Side-chain replacements in a minibinder against SecB

The target was the preprotein translocase subunit SecB: MDFDKDKYKKLIKDVKIMNILLKELKIDDVKLPNKDNEDVQVELTYKCENFNSVNDIIEFYPLFNISVLKNKDVFVNIEFTLRAIYEIEDLKSYDQVYIAEFIDRNIPVNVWPYAREIISSLTTRIGYPALVIDPFKRS

The starting binder had 93 residues: NINNEELAKRVKPIRIRIRILGPNKYEAIFELFQGGKEILELIIKRDGDNLEVELPKAENLDDSAIDFVEFVLAFDFGEEVKERFKELVKKVQ

This is the structural model for those sequences.
Amino acid sequence: MDFDKDKYKKLIKDVKIMNILLKELKIDDVKLPNKDNEDVQVELTYKCENFNSVNDIIEFYPLFNISVLKNKDVFVNIEFTLRAIYEIEDLKSYDQVYIAEFIDRNIPVNVWPYAREIISSLTTRIGYPALVIDPFKRS
Amino acid sequence: NINNEELAKRVKPIRIRIRILGPNKYEAIFELFQGGKEILELIIKRDGDNLEVELPKAENLDDSAIDFVEFVLAFDFGEEVKERFKELVKKVQ
């Protein structure tokens, strides 16, 4: 019923990342970039709303959707789903409230480097090198 | 037990919106949602040498909100933003 912080700490102590894989990828509405200085917007959404499990193995399906817009027109949309596989010791002992907390707190941090690499690679290949999603890591 | 509808209401999806307005000028908005409602927002605006940061207030920071802001800081907004957030997190912890 209530969320027990000590039980959640045990979950985190015992969790192992087994693998992070690409499950599905779709890219739509590819238009060539133009070079003017007009308003360019990048929108990214992330959500993870389901999982499957067998014994102590649990798979999550983080969904990423990225759009590049200019003057409110969609120039490219990239959507992909990852398969994030974990082993959680004594998984059956955790109500879904703990699984929801794990989805919110841990999965984004674990999968973001994979998503960033996928986004950077794809945007570069379609002619958007100036629109790499990680603008704050430029040196 | 939680069914799929209840899980979807409990989890907190993320939206990131970046508007590139010119050389050294941008707006970045990081949003956290729950049950279809925005529950937390972090805004970073740069205009040349001017940097504006809107961070969550300390009383709004539970553990998942702290993790979200730390996730945002991995985007390397520079040391000024990092220092302001470090002080905020220390006050809560």

The site combined an exposed strand of SecB, Val40 to Lys47, with the neighbouring helical surface from Gln96 to Arg116. The binder's first strand paired with that strand, its first helix lay against SecB Phe51, Ala100 and Ile103, and its second helix reached SecB Arg105 and Trp112. All structures and effects described here came from prediction, and nothing was measured. Each mutant was compared with the reference, the best design so far, which was initially the starting binder.

The first mutant, V11T with D63E, performed like the reference in silico. In the loop before the binder's first strand, threonine kept valine's contacts with SecB Ala100 and Ile103, as suits a side chain of similar shape. The longer Glu63, in the second helix, retained the salt bridge to SecB Lys5 and added one to Arg105, without evident benefit.

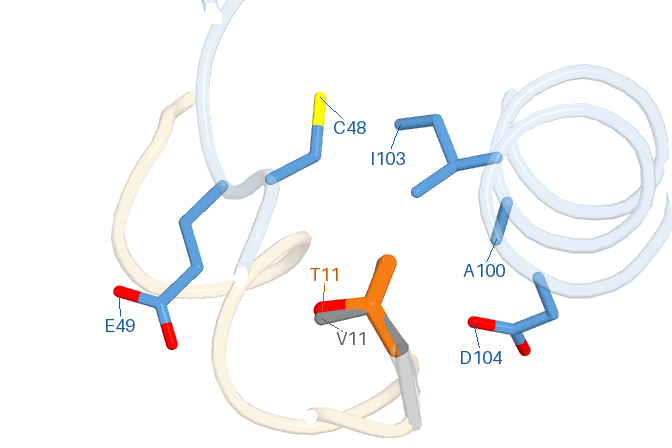
V11T near SecB Ala100 and Ile103, with the old side chain gray, the new one orange and target residues blue. The close-ups each come from a single predicted structure, whose polar contacts are dashed; a bond that most other predictions lack is treated as absent in the text.

R10G, I18V, D63E and F71V together were predicted to be harmless. Gly10 gave up the first helix's contact with SecB Ala100, and the shorter Val18 lost SecB Pro135 and Phe136 while preserving the strand pairing. In the second helix, Val71 met SecB Val109 and Glu63 still paired with SecB Lys5. The lost contacts appeared dispensable or compensated.

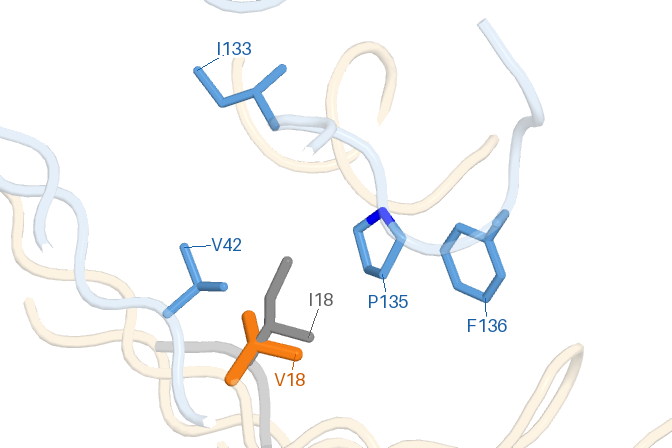
I18V beside SecB Val42, Pro135 and Phe136.

With I2G, R15N, R17K and Y26M, the binder was predicted to bind far more weakly. Near its N-terminus, Gly2 lost SecB Gln96, while strand residues 15 and 17 let go of SecB Thr45 and Glu43. Met26, on the second strand, reached SecB Pro135, but the pose shifted and binder Val11 left SecB Ala100 and Ile103. No single replacement could be blamed.

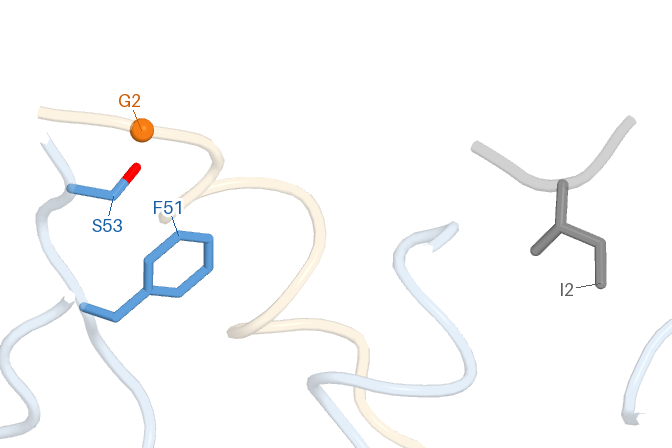
I2G near SecB Phe51 and Ser53, with the old binder laid onto the new pose.

The L7E, Y26W mutant underperformed badly in silico. Leu7 had joined the first helix to SecB Glu49, Phe51, Ala100 and Ile103; glutamate held none of them, and binder Val11 also lost the latter two. Trp26 gained SecB Pro135 and Phe136. A charge facing this largely nonpolar patch was a plausible cause, although both mutants that replaced Tyr26 had fared poorly.

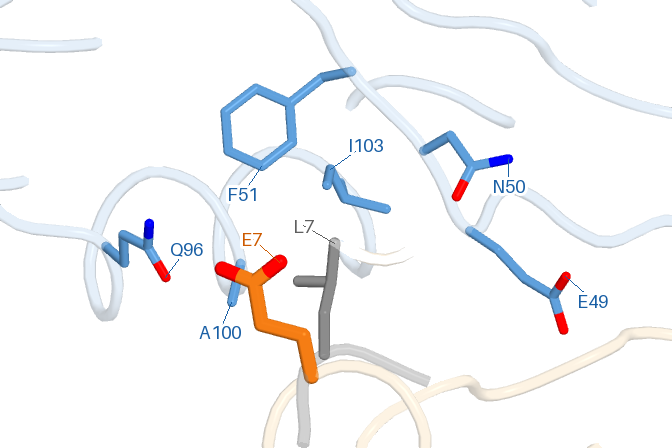
L7E facing SecB Glu49, Phe51, Ala100 and Ile103.

Combining I2R, I16H, F71Q and F75L was predicted to be very harmful. The model could not place this binder reliably, so its contacts could not be read. Originally, Ile2 had met SecB Gln96, strand residue Ile16 had met SecB Leu44, and Phe75 in the second helix had covered SecB Trp112 and Phe136, with Phe71 nearby. Making several hydrophobic positions polar or smaller at once may have been too much.

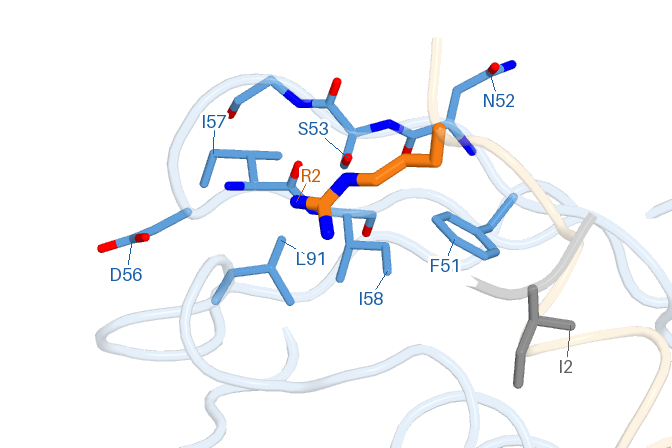
I2R near SecB Phe51, Asn52 and Leu91, with the mutant laid onto the earlier design's pose.

I18T with D76L outperformed the reference by a wide margin in silico. Thr18 kept the strand's backbone bond to SecB Val42 but lost Pro135 and Phe136. In the second helix, Asp76 had only grazed SecB Lys137, whereas leucine rested against SecB Trp112. The binder's Asn4 also gained a hydrogen bond to the SecB Phe51 backbone. Removing a carboxylate beside an aromatic surface was an attractive explanation, but neither replacement was tested alone. Both were carried forward in the new reference.

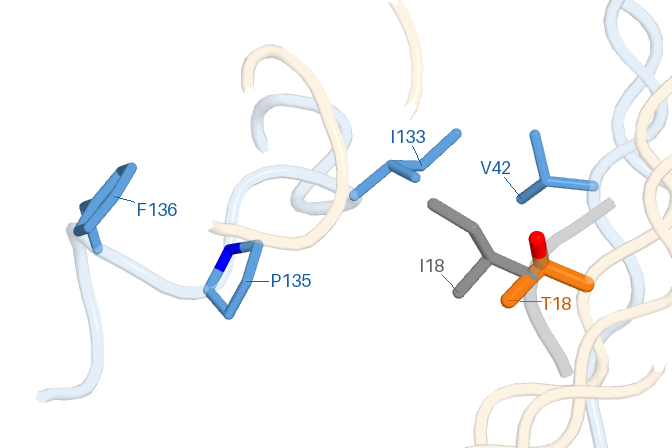
I18T beside SecB Val42, Ile133, Pro135 and Phe136.

N1D and R15K left predicted binding essentially unchanged. The binder's first residue stayed at the margin of the interface, and Lys15 lay across SecB Thr45 as arginine had, keeping a long, positive side chain on the strand.

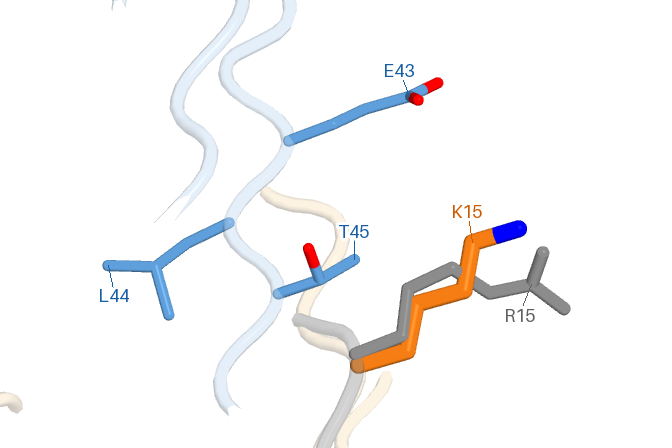
R15K opposite SecB Glu43, Leu44 and Thr45.

The next mutant, F71W with E79P, was also neutral in silico. By now Phe71 of the second helix sat against SecB Pro108, Val109 and Trp112, and the larger tryptophan ring found the same partners. Position 79, in the third helix, stayed clear of the target.

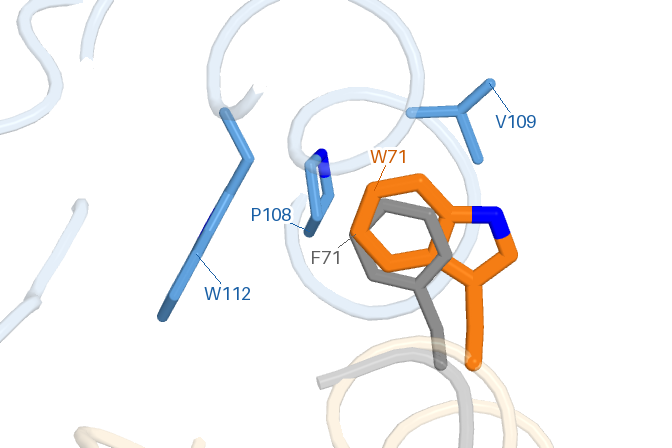
F71W against SecB Pro108, Val109 and Trp112.

I2V, I16V, L21M and F75Y were predicted to be harmless as a group. Val2 retained SecB Gln96 but lost Phe51, Asp95 and Ile99. On the strand, Val16 still paired with SecB Leu44, and Met21 remained peripheral. Tyr75 kept the ring's contacts with SecB Trp112, Pro113 and Arg116, adding Lys137 but losing a backbone hydrogen bond to Arg116. These conservative changes apparently preserved enough nonpolar surface.

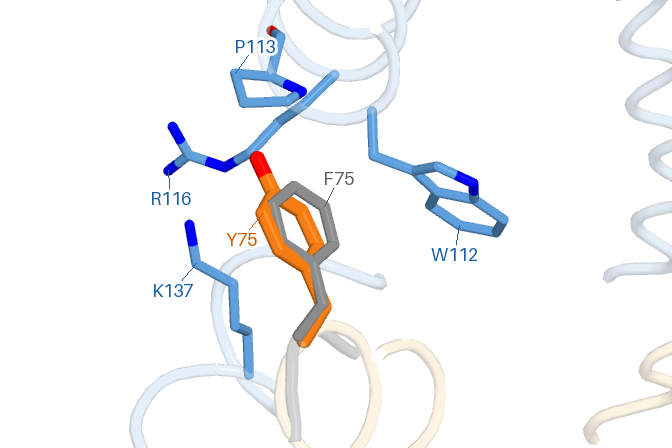
F75Y among SecB Trp112, Pro113, Arg116 and Lys137.

The mutant carrying P13A, R15K, R19L and F68M was predicted to bind more tightly. Along the strand, Ala13 and Lys15 kept SecB Lys47 and Thr45, and Leu19 stayed against SecB Asp39 without arginine's salt bridge. In the second helix, Met68 took over phenylalanine's contacts with SecB Tyr46, Asp104 and Pro108. Binder Ile14 and Leu21 gained contacts with SecB Tyr46 and Asp39, respectively. Flexible methionine or the removal of proline may have eased the fit, but only R15K had been tried before, in a neutral mutant. This design, with all four replacements, became the reference.

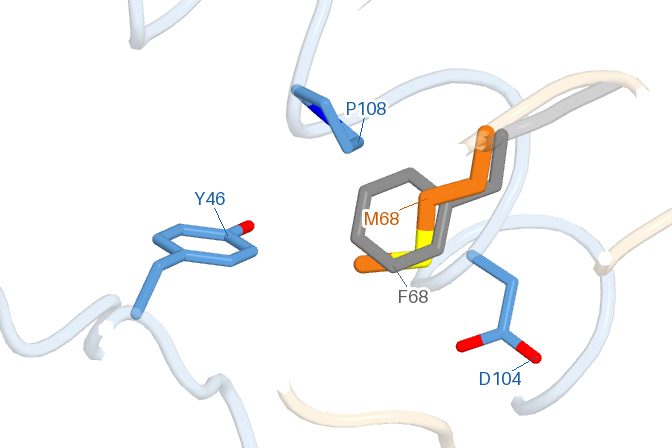
F68M against SecB Tyr46, Asp104 and Pro108.

K15I with D63S made no appreciable difference in silico. Isoleucine, well suited to a strand, maintained the contact with SecB Thr45, so position 15 seemed not to need a charge. Ser63 formed a hydrogen bond to SecB Arg105, which aspartate had only brushed.

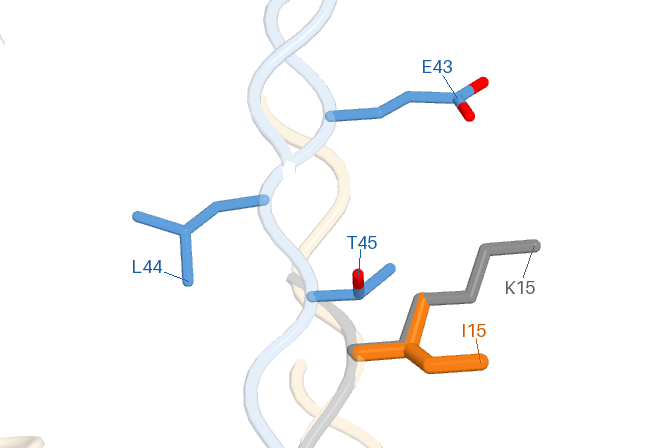
K15I across from SecB Glu43, Leu44 and Thr45.

Predicted binding held steady with R10L and K12R. Leu10 kept the first helix against SecB Ala100 and added Gln96. In the following loop, Arg12 reproduced lysine's backbone hydrogen bond and salt bridge to SecB Asp104, suggesting that either basic residue served.

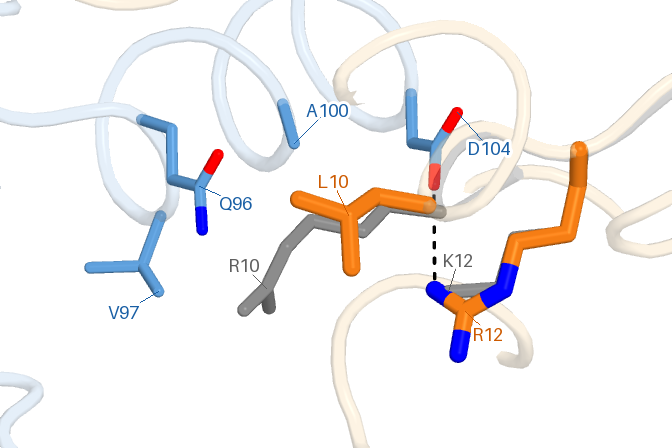
R10L and K12R near SecB Gln96, Ala100 and Asp104.

N4T and L21K were predicted to be harmless. Thr4, in the first helix, lost the hydrogen bond to the SecB Phe51 backbone, so that bond seemed inessential. At the end of the strand, Lys21 made less contact with SecB Asp39 than leucine had, despite the complementary charge.

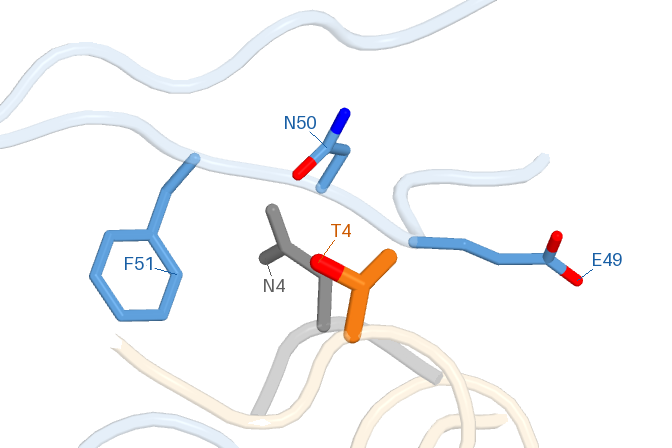
N4T beside SecB Glu49, Asn50 and Phe51.

The L21Y, G78Y mutant matched the reference in silico. Tyr21 took leucine's place against SecB Asp39. In the loop after the second helix, Tyr78 reached SecB Phe136, where glycine had merely skimmed Ser139. Extra aromatic contact at this edge brought no clear return.

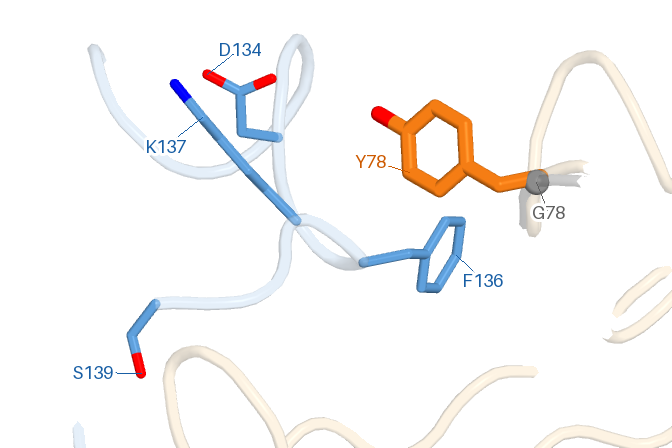
G78Y near SecB Asp134, Phe136, Lys137 and Ser139.

I2L, N4H, E6D and I14R together underperformed in silico. Near the N-terminus, Leu2 extended its contacts from SecB Phe51 to Gln96 and Ile99, His4 lost the hydrogen bond to Phe51, and Asp6 stayed on Gln96. Arg14 preserved the strand pairing with SecB Tyr46 and reached Pro108, while binder Met68 lost both of those residues. A long, charged side chain may have displaced the methionine, though its effect was not isolated.

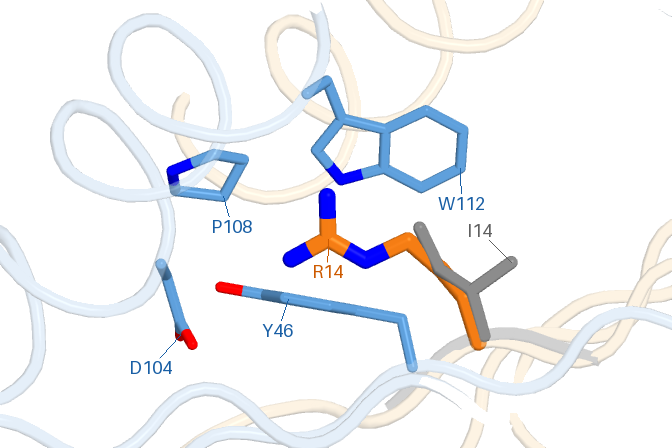
I14R among SecB Tyr46, Asp104, Pro108 and Trp112.

A13I with K15L had no clear effect on predicted binding. Ile13 lay against SecB Lys47 as alanine had, and Leu15 largely withdrew from SecB Thr45. Both strand positions appeared forgiving.

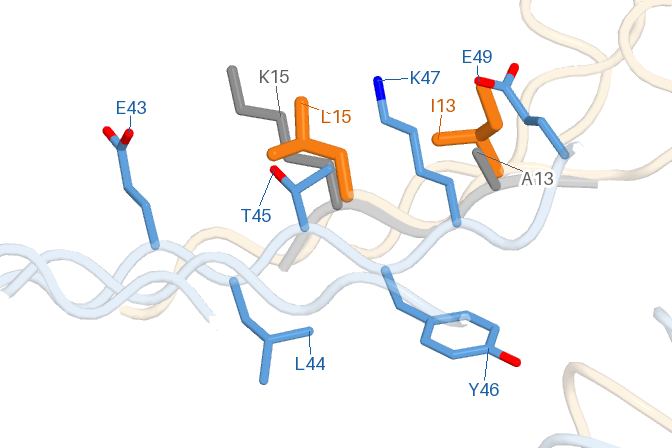
A13I and K15L along SecB Glu43 to Lys47, with Glu49 nearby.

The combination of N4L, L19H, D67Q and L76R was predicted to be harmless. Leu4 traded its hydrogen bond for contact with SecB Phe51, and His19 hydrogen-bonded to SecB Asp39. In the second helix, Gln67 exchanged the salt bridge with SecB Arg105 for a bond to its backbone. Arg76 left SecB Trp112 and Phe136 and bonded to the Ile133 backbone. Leucine was therefore not essential there, and the earlier gain may have owed more to losing aspartate.

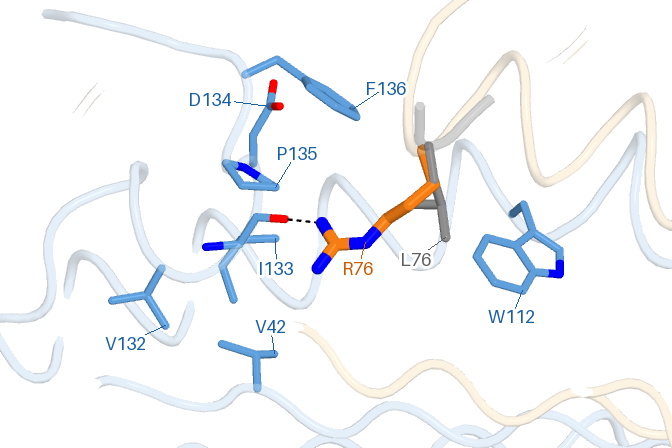
L76R near SecB Trp112, Ile133 and Phe136.

A13G, T18I, I20R and P23Q left the binder level with the reference in silico. Gly13 loosened its contact with SecB Lys47, and loop residue 23 remained away from the target. Ile18 and Arg20 kept their backbone bonds to SecB Val42 and Val40, with the arginine also bonding to the SecB Leu131 backbone. That isoleucine could return at position 18 argued against threonine having driven the earlier gain.

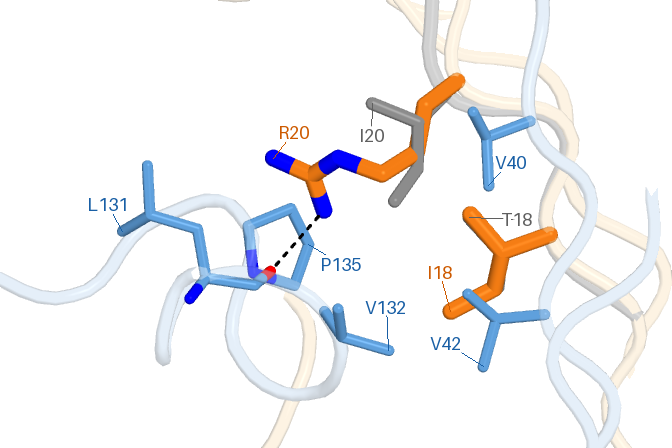
I20R and T18I near SecB Val40, Val42, Leu131 and Pro135.

L7A, I14V, I20V and V72I were jointly neutral in silico. Ala7 retained SecB Phe51 but gave up Ile99, Ala100 and Ile103. Val14 and Val20 preserved the strand pairing, and Ile72 in the second helix stayed against SecB Trp112. Since a small side chain was tolerated at position 7, the poor L7E mutant more likely reflected charge, or the accompanying Y26W, than lost bulk.

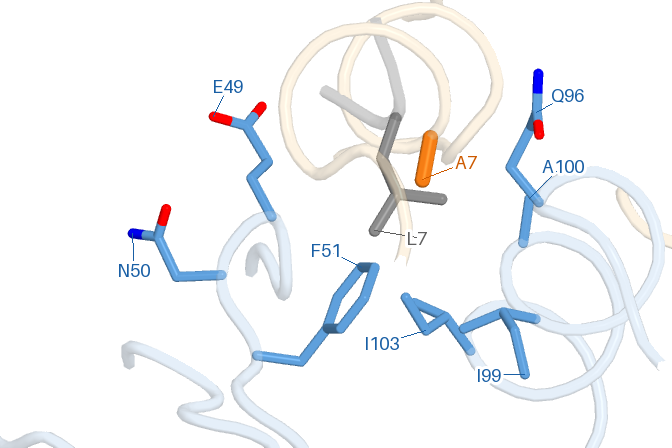
L7A facing SecB Phe51, Ile99, Ala100 and Ile103.

The best design overall carried P13A, R15K, I18T, R19L, F68M and D76L. It far outperformed the starting binder in silico, with a confidently modelled interface: NINNEELAKRVKAIKIRTLILGPNKYEAIFELFQGGKEILELIIKRDGDNLEVELPKAENLDDSAIDMVEFVLAFLFGEEVKERFKELVKKVQ

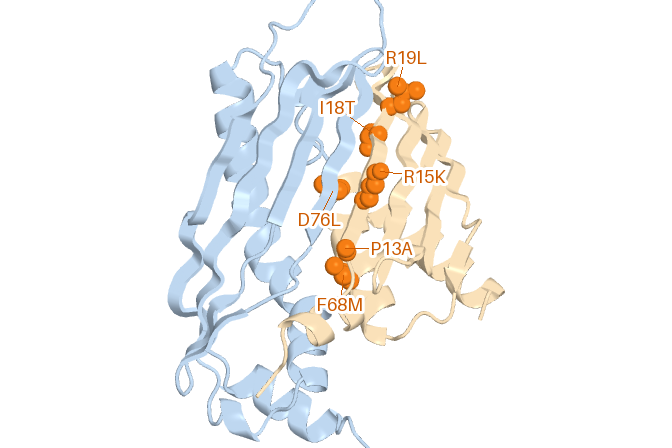
The final complex, with SecB pale blue, the binder pale orange and the side chains that differ from the start as orange spheres.

The predictions favored a binder whose positions 14, 16, 18 and 20 paired through the backbone with SecB Tyr46, Leu44, Val42 and Val40. Isoleucine or valine suited positions 14 and 16, while the rest of the strand accepted varied side chains. Toward the N-terminus, the models favored uncharged residues at binder positions 7 and 11 over the patch formed by SecB Phe51, Ala100 and Ile103, a nonpolar residue at 2, and lysine or arginine at 12 for SecB Asp104.

On the second helix, the preferred arrangement put methionine at 68 against SecB Tyr46 and Pro108, aromatic rings at 71 and 75 and a branched nonpolar residue at 72 around SecB Trp112, and leucine or arginine at 76 in place of aspartate. Extra polar bonds at the rim brought no clear predicted gain. The changes to avoid, each seen only alongside others, were glutamate at 7, arginine at 14, glycine or arginine at 2, replacement of binder Tyr26, and making several hydrophobic interface positions polar at once.